The binder, a nanobody, covers a stretch of surface loop on a DUF2087 domain-containing protein and reaches toward a second loop and a nearby helix. All structures and outcomes here come from computation, and none has been checked by experiment.

Target sequence: MDLKSELRNYLDDEGRLKLYPSKKKYKILSLMFFASKFEKGVSYTEKEVNEILDKAHTFNDRCLIRRELFNKGFLGRLDDCSKYWLEEKQPELNDFKLD

Starting nanobody: QVQLVETGGGLVQAGGSLRLSCAASGRSLSRLNMAWFRQAPGTEREFVALIFRSGRAYYADSVKGRFVISRDNDKNMAYLQMNSLKSEDTAIYYCGAIKIIPASELGKPSAIEYWGQGTQVTVSS

Predicted complex (target, then binder):
């Protein structure tokens, strides 16, 4: 899947997401884009997750993106949020009910 | 339990090439990050290269452009292609593996869970 092509209207010239889309299809594609910035087999602190997200978007809402990545199954975390990881089985667009 | 065995070390003239192999057993390589470290006498183990489970590679600055790490999950093997060898590359080379690396520990020997026994590489002038 070519995320840059699908998200072209949401990315700036430097390849950062300019806004979090309102339509569910594009929300999921955006989360796939953010998830692609993480490596399987690596664990991250919340600060390290935030730093990665800050470099990938321009609308200053790392907390929303991080919560969405967790809630939609892209990232796992400990209950105290001290450690995050990329889930082994990544959600696909077809896993979601698109409206 | 993972067992790692390095092969392919030896004596090579400066400017030459060697390919190191790391055979893993006891667990599938597809679930492991794999790394190469090296140690010259009187020094600490020095990071050389890491290949993530995804296949993306990460190199020490001293070997960038000369060394290539790779993996073959079907054969349960990791490799280090060493080109344009220098006398400074003389060391015992160790294969290492870890399931999950803390991001702050990338390139540190303390991050590695399983070590091979090492293979000697000697680069002569």
């Amino acid at each position: 899947m070519d995320l840059k092509s699908e998200l072209r209207n949401y990315l700036d010239d430097e390849g950062r997401l300019k806004l979090y889309p309102s339509k569910k299809k594009y929300k999921i594609l955006s989360l796939m884009f953010f998830a692609s910035k993480f490596e399987k087999g690596v664990s991250y602190t919340e600060k390290e997750v935030n730093e990665i997200l800050d470099k990938a978007h321009t609308f200053n809402d790392r907390c929303l993106i991080r919560r969405e990545l967790f809630n939609k199954g892209f990232l796992g975390r400990l209950d105290d949020c001290s450690k995050y990881w990329l889930e082994e089985k990544q959600p696909e667009l077809n896993d979601f009910k698109l409206d | 339990q993972v067992q790692l065995v390095e092969t392919g070390g030896g004596l090579v003239q400066a400017g030459g090439s060697l390919r190191l192999s790391c055979a893993a057993s006891g667990r599938s390589l597809s679930r492991l990050n794999m790394a190469w470290f090296r140690q010259a006498p009187g020094t600490e183990r020095e990071f050389v290269a890491l290949i993530f489970r995804s296949g993306r590679a990460y190199y020490a600055d001293s070997v960038k452009g000369r060394f290539v790490i790779s993996r073959d999950n079907d054969k349960n093997m990791a490799y280090l292609q060493m080109n344009s060898l220098k006398s400074e590359d003389t060391a015992i080379y160790y294969c290492g593996a870890i399931k999950i690396i803390p991001a702050s520990e990338l390139g540190k020997p303390s991050a590695i869970e399983y070590w091979g026994q090492g293979t000697q590489v000697t680069v002569s002038s």

Numbering runs sequentially along each chain, not by an antibody scheme. Initially, the binder's CDR3 pairs backbone to backbone with target Gly41 and Ser43, CDR1 also reaches Gly41, and CDR2 meets target Glu39, Gly41, Val42 and Glu88. Each trial makes replacements in the best design so far and is compared with it. Only improvements are carried forward.

What does p.Ile100Val/p.Ile101Val/p.Pro102Val do to affinity? In CDR3, Ile100 rests against target Gly41 and Ser43, Ile101 hydrogen-bonds to their backbones, and Pro102 grazes target Val42 and Ser43.

Prediction: Affinity falls sharply. No reliable pose emerges, so contacts cannot explain the loss.

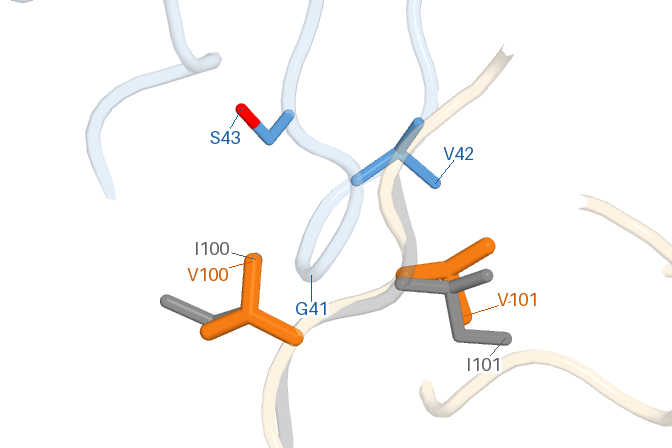
Binder p.Ile101Val and p.Ile100Val beside target Gly41, Val42 and Ser43, with old side chains gray, new ones orange and target residues blue. Dashes in these pictures mark polar contacts in a single prediction; the text follows the consensus of the predictions, so the two can differ.

Does p.Phe52Tyr/p.Lys99Gln/p.Ile100Phe make binding tighter or looser? Binder Phe52, in CDR2, lies against target Glu39 and Val42. Binder Lys99 brushes target Gly41, and Ile100 covers target Gly41 and Ser43.

Prediction: Much looser. Tyr52 and Gln99 keep the same partners, while Phe100 trades target Ser43 for Trp85. The rigid ring may fit the loop poorly, but its effect is not isolated.

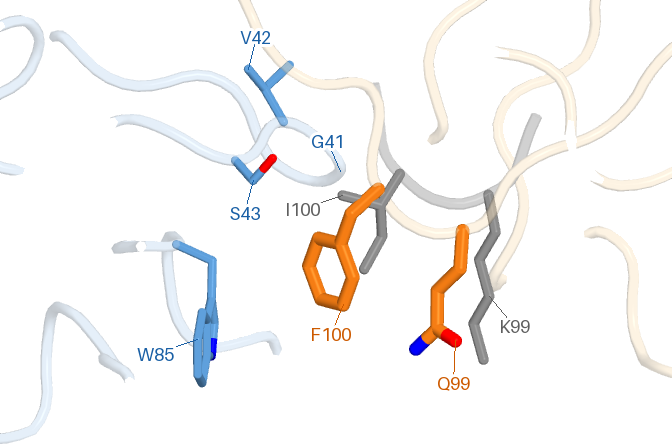
Binder p.Ile100Phe and p.Lys99Gln with target Gly41, Val42, Ser43 and Trp85.

How does p.Lys99Pro/p.Ala103Asp affect binding? Binder Lys99 only skims target Gly41, whereas Ala103 shares a backbone hydrogen bond with target Ser43 and leans on target Tyr44.

Prediction: Very negatively, most likely. The binder cannot be placed with confidence. Proline might distort CDR3, and aspartate might be repelled by nearby target Glu48.

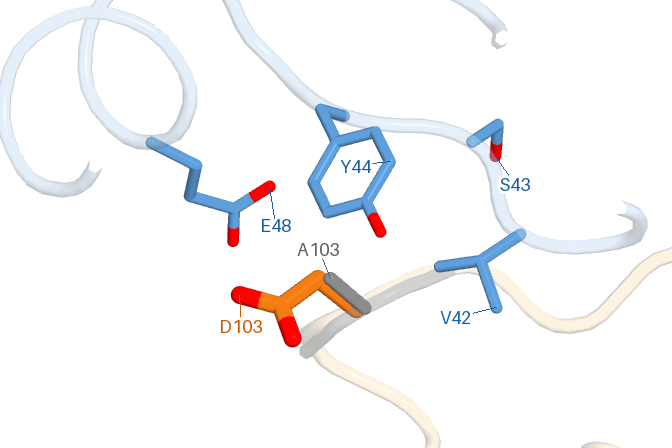
Binder p.Ala103Asp, overlaid on the earlier pose, with target Val42, Ser43, Tyr44 and Glu48.

Is p.Ser104Tyr beneficial for engaging the target? Ser104, in CDR3, makes only glancing contact with Glu48 in the target helix.

Prediction: No, it is highly detrimental. Tyrosine also just grazes Glu48, and binder Arg53 loses its packing against target Gly41. These small changes do not explain so large a loss.

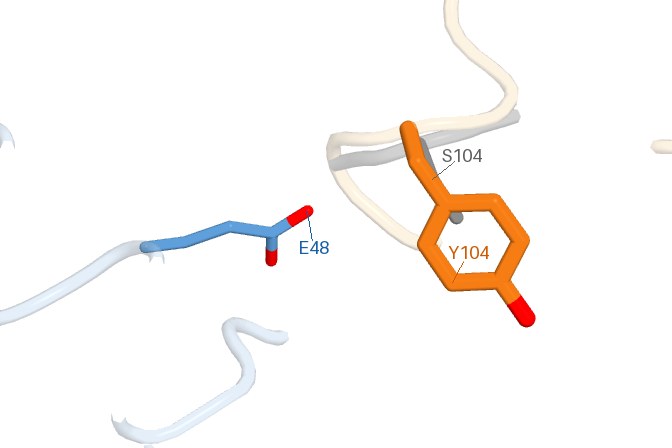
Binder p.Ser104Tyr beside target Glu48.

What is the effect of p.Ser54Tyr/p.Lys99Thr on affinity? Ser54, in CDR2, hydrogen-bonds to target Glu39, and binder Lys99 lightly touches target Gly41.

Prediction: Affinity decreases greatly. There is no dependable pose, though tyrosine may be too long to put its hydroxyl where serine's meets the carboxylate.

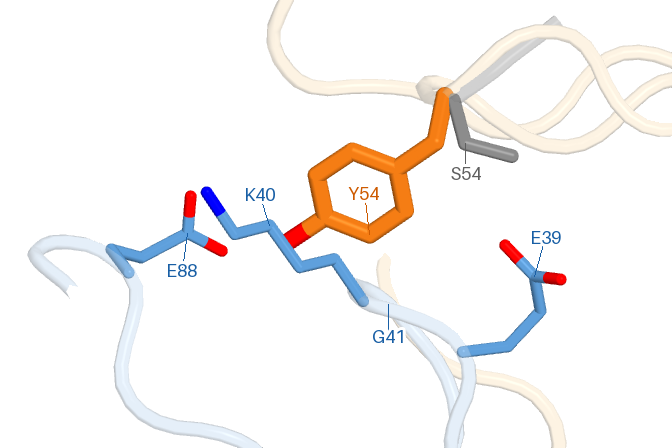
Binder p.Ser54Tyr, overlaid on the earlier pose, with target Glu39, Lys40, Gly41 and Glu88.

Does the p.Ile100Met variant bind more tightly or more loosely? Binder Ile100 sits against target Gly41 and Ser43.

Prediction: More tightly, and Met100 is carried forward. It keeps both contacts and adds target Val42, although binder Arg53 stops packing against target Gly41. A flexible, unbranched side chain probably follows the loop's contour better.

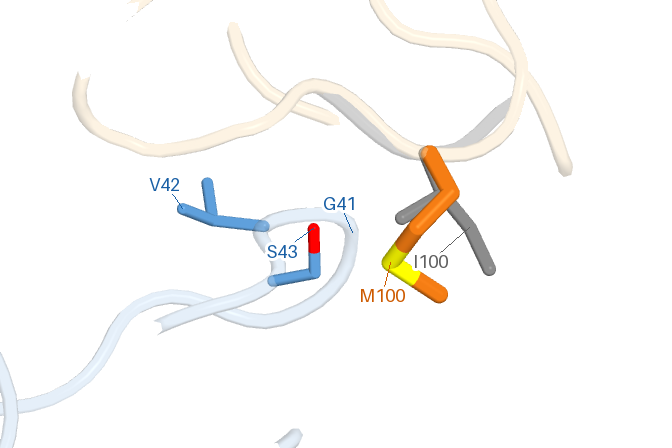
Binder p.Ile100Met with target Gly41, Val42 and Ser43.

What impact does p.Phe52Asn/p.Ile101Thr have on binding? Binder Phe52 covers target Glu39 and Val42. Binder Ile101 pairs with the target backbone at Gly41 and Ser43 and now also touches Val42.

Prediction: Most likely a strongly negative one. No trustworthy pose is found. Both replacements are smaller and more polar, which may remove nonpolar cover from target Val42.

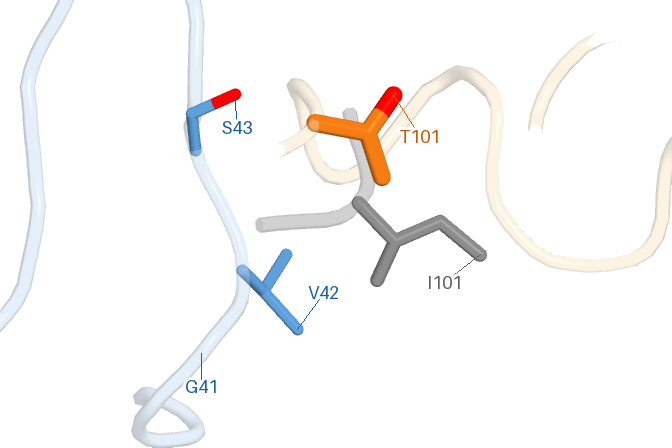
Binder p.Ile101Thr, overlaid on the earlier pose, with target Gly41, Val42 and Ser43.

Can p.Phe52Tyr alone be regarded as beneficial? The binder's phenyl ring rests on target Glu39 and Val42.

Prediction: No, it is detrimental. Tyrosine has the same partners, so the contacts give no explanation. Its hydroxyl may be partly shielded from water without gaining a hydrogen bond.

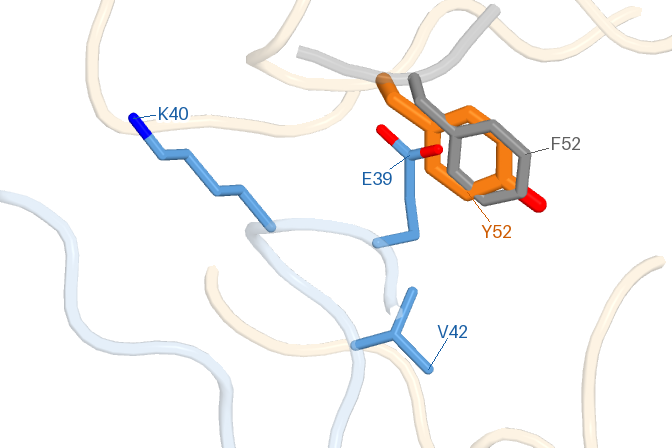
Binder p.Phe52Tyr with target Glu39, Lys40 and Val42.

What happens to affinity with p.Phe52Leu/p.Ile101Pro? Binder Phe52 contacts target Glu39 and Val42, while Ile101 touches that valine and bonds to the target backbone at Gly41 and Ser43.

Prediction: It drops steeply. Leu52 keeps both partners, but Pro101 retains only the bond to Ser43. Proline has no amide hydrogen to donate to Gly41, which probably contributes.

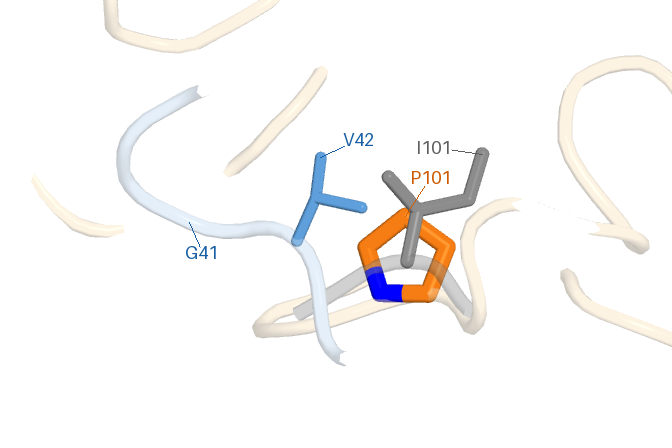
Binder p.Ile101Pro with target Gly41 and Val42.

Is binding tighter or looser with p.Asn33Val/p.Arg53Ser/p.Ser54Asp? Asn33, in CDR1, hydrogen-bonds to the backbone of target Gly41. In CDR2, Arg53 forms a salt bridge with target Glu88, and Ser54 bonds to target Glu39.

Prediction: Looser. Val33 hardly reaches Gly41, and Ser53 and Asp54 hold no lasting contact. Binder Phe52 moves from target Glu39 to Gly41, and Met100 loses target Val42. New hydrogen bonds, from binder Arg56 to the target Lys40 backbone and binder Tyr58 to target Glu39, apparently cannot offset making CDR2 more negative beside two glutamates.

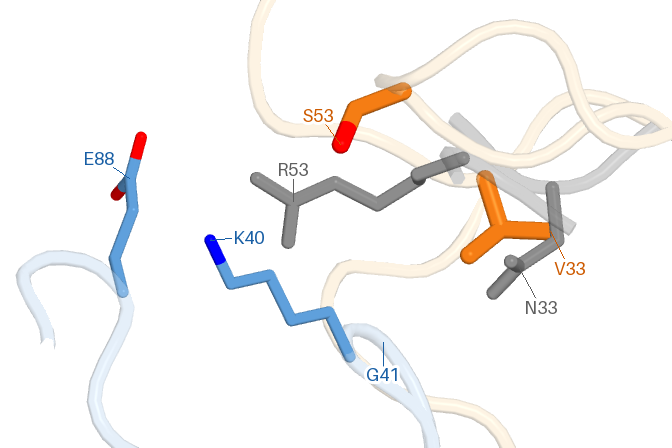
Binder p.Asn33Val and p.Arg53Ser with target Lys40, Gly41 and Glu88.

How would you describe the impact of p.Asn33Gln/p.Phe52Arg/p.Ser104Tyr? On the binder, Asn33 bonds to the target Gly41 backbone, Phe52 lies on target Glu39 and Val42, and Ser104 skims target Glu48.

Prediction: Strongly negative, most likely. The pose is too uncertain to read. Tyr104 is already unfavorable alone, so the other two cannot be judged.

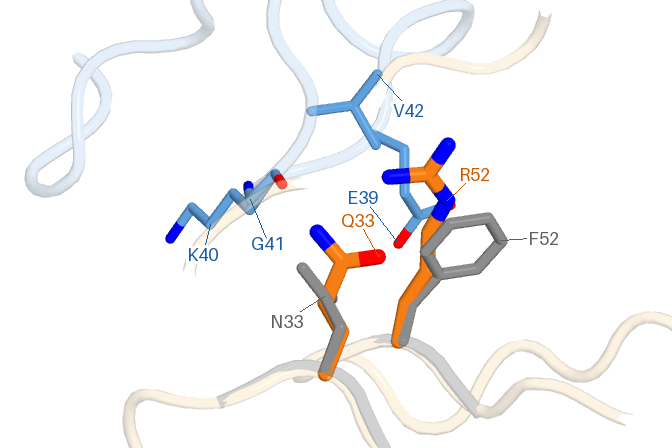
Binder p.Phe52Arg and p.Asn33Gln, overlaid on the earlier pose, with target Glu39, Lys40, Gly41 and Val42.

Does p.Asn33Ile/p.Ala103Leu benefit engagement? Binder Asn33 hydrogen-bonds to the target Gly41 backbone, and Ala103 touches target Tyr44 while pairing with the backbone of target Ser43.

Prediction: Yes, it is beneficial, and both replacements are kept. Ile33 exchanges the hydrogen bond for packing against Gly41. Leu103 preserves alanine's contacts and also reaches target Val42 and Glu48, while binder Arg53 settles against target Lys40. Broader nonpolar contact is the likely reason, though neither replacement can be credited alone.

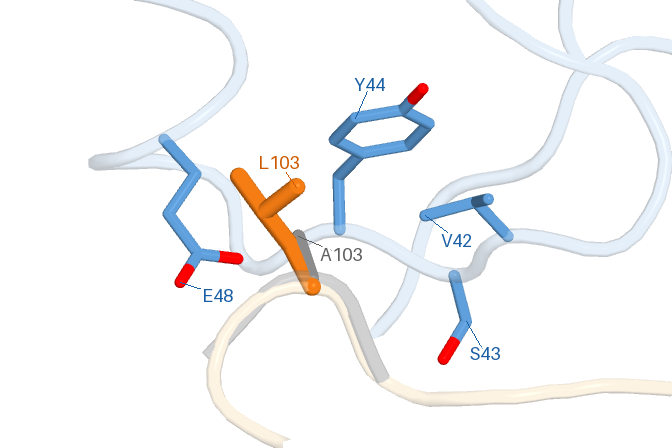
Binder p.Ala103Leu with target Val42, Ser43, Tyr44 and Glu48.

How does affinity respond to p.Arg31Lys/p.Tyr58Leu/p.Ile112Tyr? Arg31, in CDR1, scarcely reaches target Glu88, and binder Tyr58 and Ile112 have no consistent target contact.

Prediction: Affinity increases, and all three are carried forward. Lys31 forms a salt bridge with Glu88, while Leu58 and Tyr112 stay off the interface. Binder Ile101 loses its packing on target Val42, and binder Arg53 approaches the like charge of target Lys40. The bridge plausibly helps, but the other replacements may act indirectly.

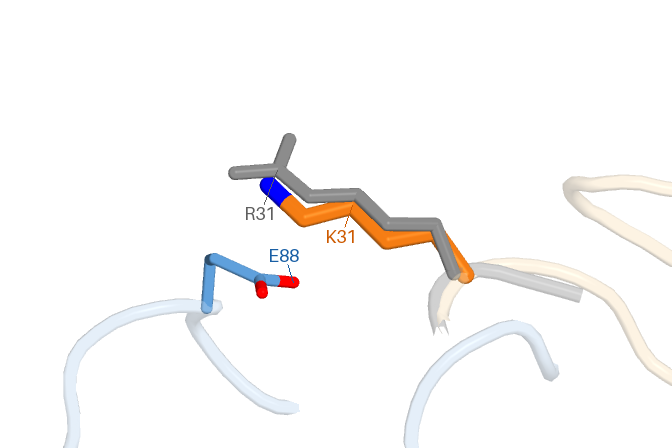
Binder p.Arg31Lys beside target Glu88.

Does p.Ile33Gln/p.Ile101Ser tighten or loosen binding? Binder Ile33 rests on target Gly41, and Ile101 pairs with the target backbone at Gly41 and Ser43.

Prediction: It loosens binding greatly. Ser101 keeps the pairing, and binder Gln33 and Arg56 gain hydrogen bonds to the target backbone at Gly41 and Ser36, respectively, but binder Lys31 loses its salt bridge. The added bonds seem a poor exchange for that bridge and two hydrophobic side chains.

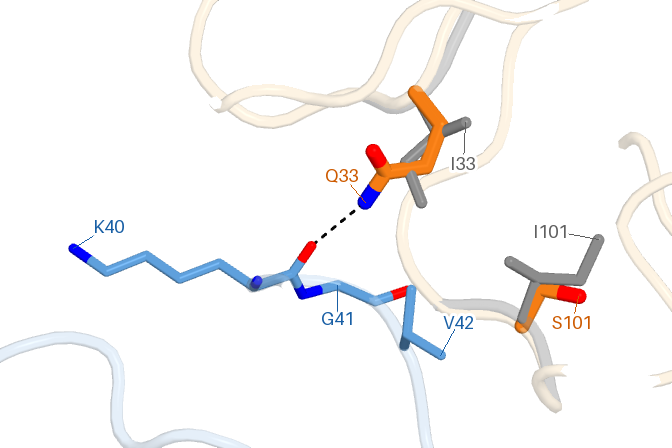
Binder p.Ile101Ser and p.Ile33Gln with target Lys40, Gly41 and Val42.

What is the impact of p.Lys31Arg/p.Ser104Asp? Binder Lys31 bridges to target Glu88, and Ser104 brushes target Glu48.

Prediction: Probably very negative. The pose shifts, and neither new residue keeps hold of the target. The lost bridge and repulsion between Asp104 and target Glu48 could both contribute.

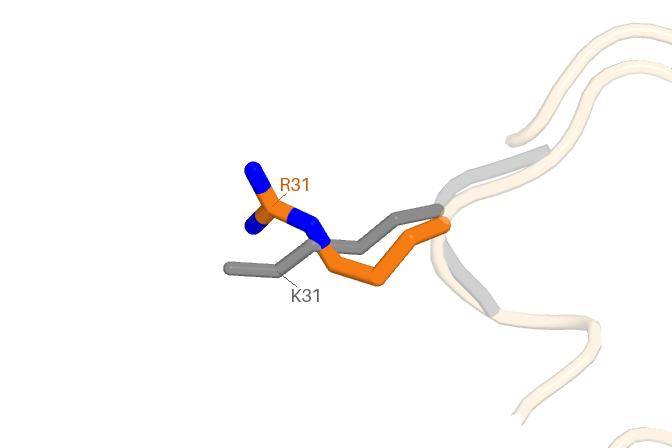
Binder p.Lys31Arg, with the old binder overlaid on the new pose and no target residue near enough to draw.

Is p.Phe52Ile/p.Ser54Pro helpful for engagement? Binder Phe52 spans target Glu39 and Val42, and Ser54 hydrogen-bonds to that glutamate.

Prediction: No, it is very harmful. Ile52 misses Val42, and Pro54 makes no stable contact. Binder Arg53 leaves target Lys40 and Glu88, although Met100 gains target Trp85. Losing both ring and hydroxyl may unseat CDR2.

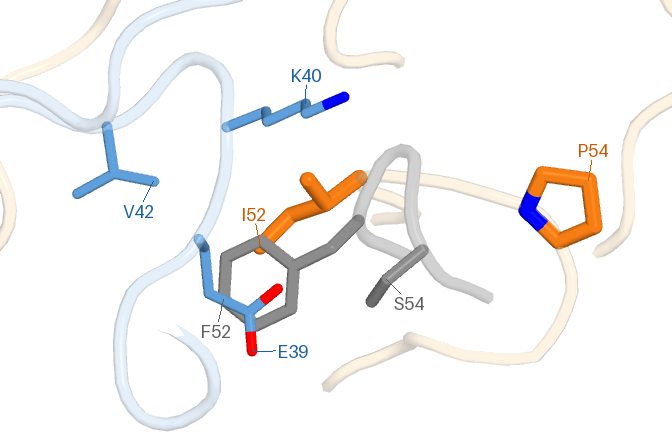
Binder p.Phe52Ile and p.Ser54Pro with target Glu39, Lys40 and Val42.

What does p.Lys31Asn/p.Phe52His/p.Ile101Ser do to affinity? On the binder, Lys31 pairs with target Glu88, Phe52 covers target Glu39 and Val42, and Ile101 bonds to the target backbone at Gly41 and Ser43.

Prediction: Affinity decreases sharply. The backbone bonds survive, but Asn31 loses Glu88, binder His52 and Met100 miss target Val42, and binder Ile33 leaves target Gly41. The loss probably has several sources.

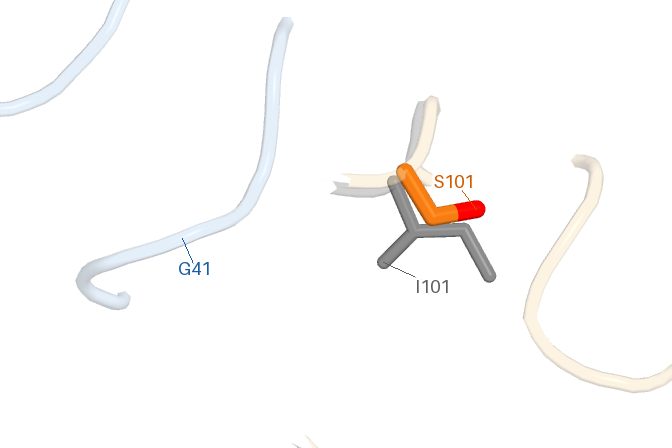
Binder p.Ile101Ser beside target Gly41.

Does the p.Ile101Glu variant hold the target more tightly or more loosely? Binder Ile101 meets target Gly41 and Ser43 through backbone hydrogen bonds.

Prediction: Far more loosely. Those bonds persist and binder Arg56 gains one to the target Ser36 backbone, but binder Lys31 loses target Glu88 and Met100 loses target Ser43. Isoleucine may help position CDR3 in a way that a charged side chain cannot.

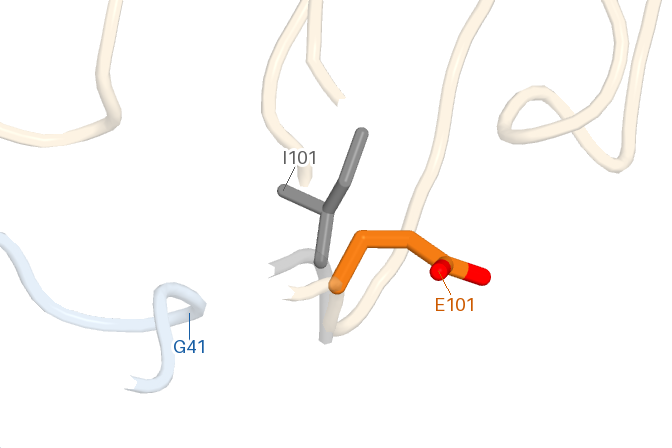
Binder p.Ile101Glu beside target Gly41.

How does p.Phe52Val/p.Ile101Tyr influence binding? Binder Phe52 lies against target Glu39 and Val42, and Ile101 pairs with the target backbone at Gly41 and Ser43.

Prediction: Very negatively, most likely. Tyr101 keeps the pairing, but Val52 reaches only Glu39. Binder Lys31 loses its bridge, and Ile33 comes off target Gly41. Less bulk at one position and more at the other may disturb the fit.

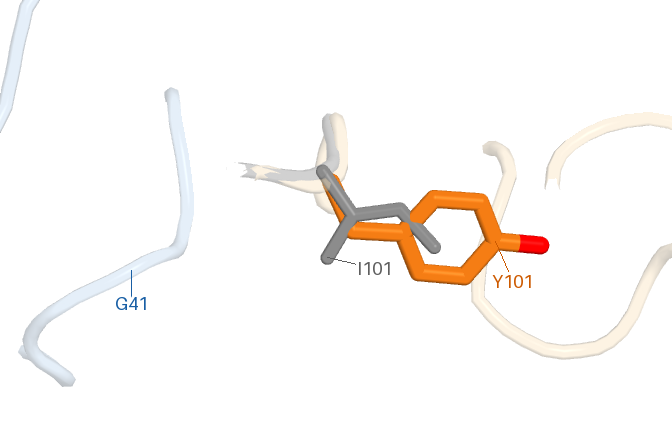
Binder p.Ile101Tyr beside target Gly41.

The best design overall carries p.Arg31Lys/p.Asn33Ile/p.Tyr58Leu/p.Ile100Met/p.Ala103Leu/p.Ile112Tyr. It is predicted to bind far better than the starting nanobody, with a confidently modelled interface.

Final sequence: QVQLVETGGGLVQAGGSLRLSCAASGRSLSKLIMAWFRQAPGTEREFVALIFRSGRALYADSVKGRFVISRDNDKNMAYLQMNSLKSEDTAIYYCGAIKMIPLSELGKPSAYEYWGQGTQVTVSS

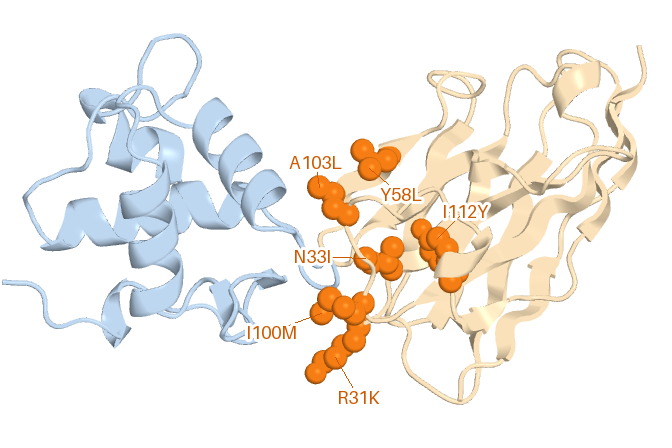
The whole final complex, with the target pale blue, the binder pale orange and side chains that differ from the start as orange spheres.

What does this target want from a binder? The predictions favor backbone pairing from binder positions 101 and 103 to target Gly41 and Ser43, surrounded by hydrophobic side chains: flexible methionine at 100, isoleucine at 101 and, supported as a pair, isoleucine at 33 and leucine at 103. They also favor phenylalanine at 52, over target Glu39 and Val42. Around this core, the target's acidic residues are best met by hydrogen-bond donors and positive charges, with binder Ser54 and Arg56 at Glu39, and binder Lys31 and Arg53 at Glu88.

The clearest things to avoid are tyrosine at binder position 52 or 104 and glutamate at 101, each predicted to weaken binding alone. Combined replacements also argue, less directly, against other substitutes for Phe52 or Ile101, proline in the contacting loops, and aspartate near the target's glutamates.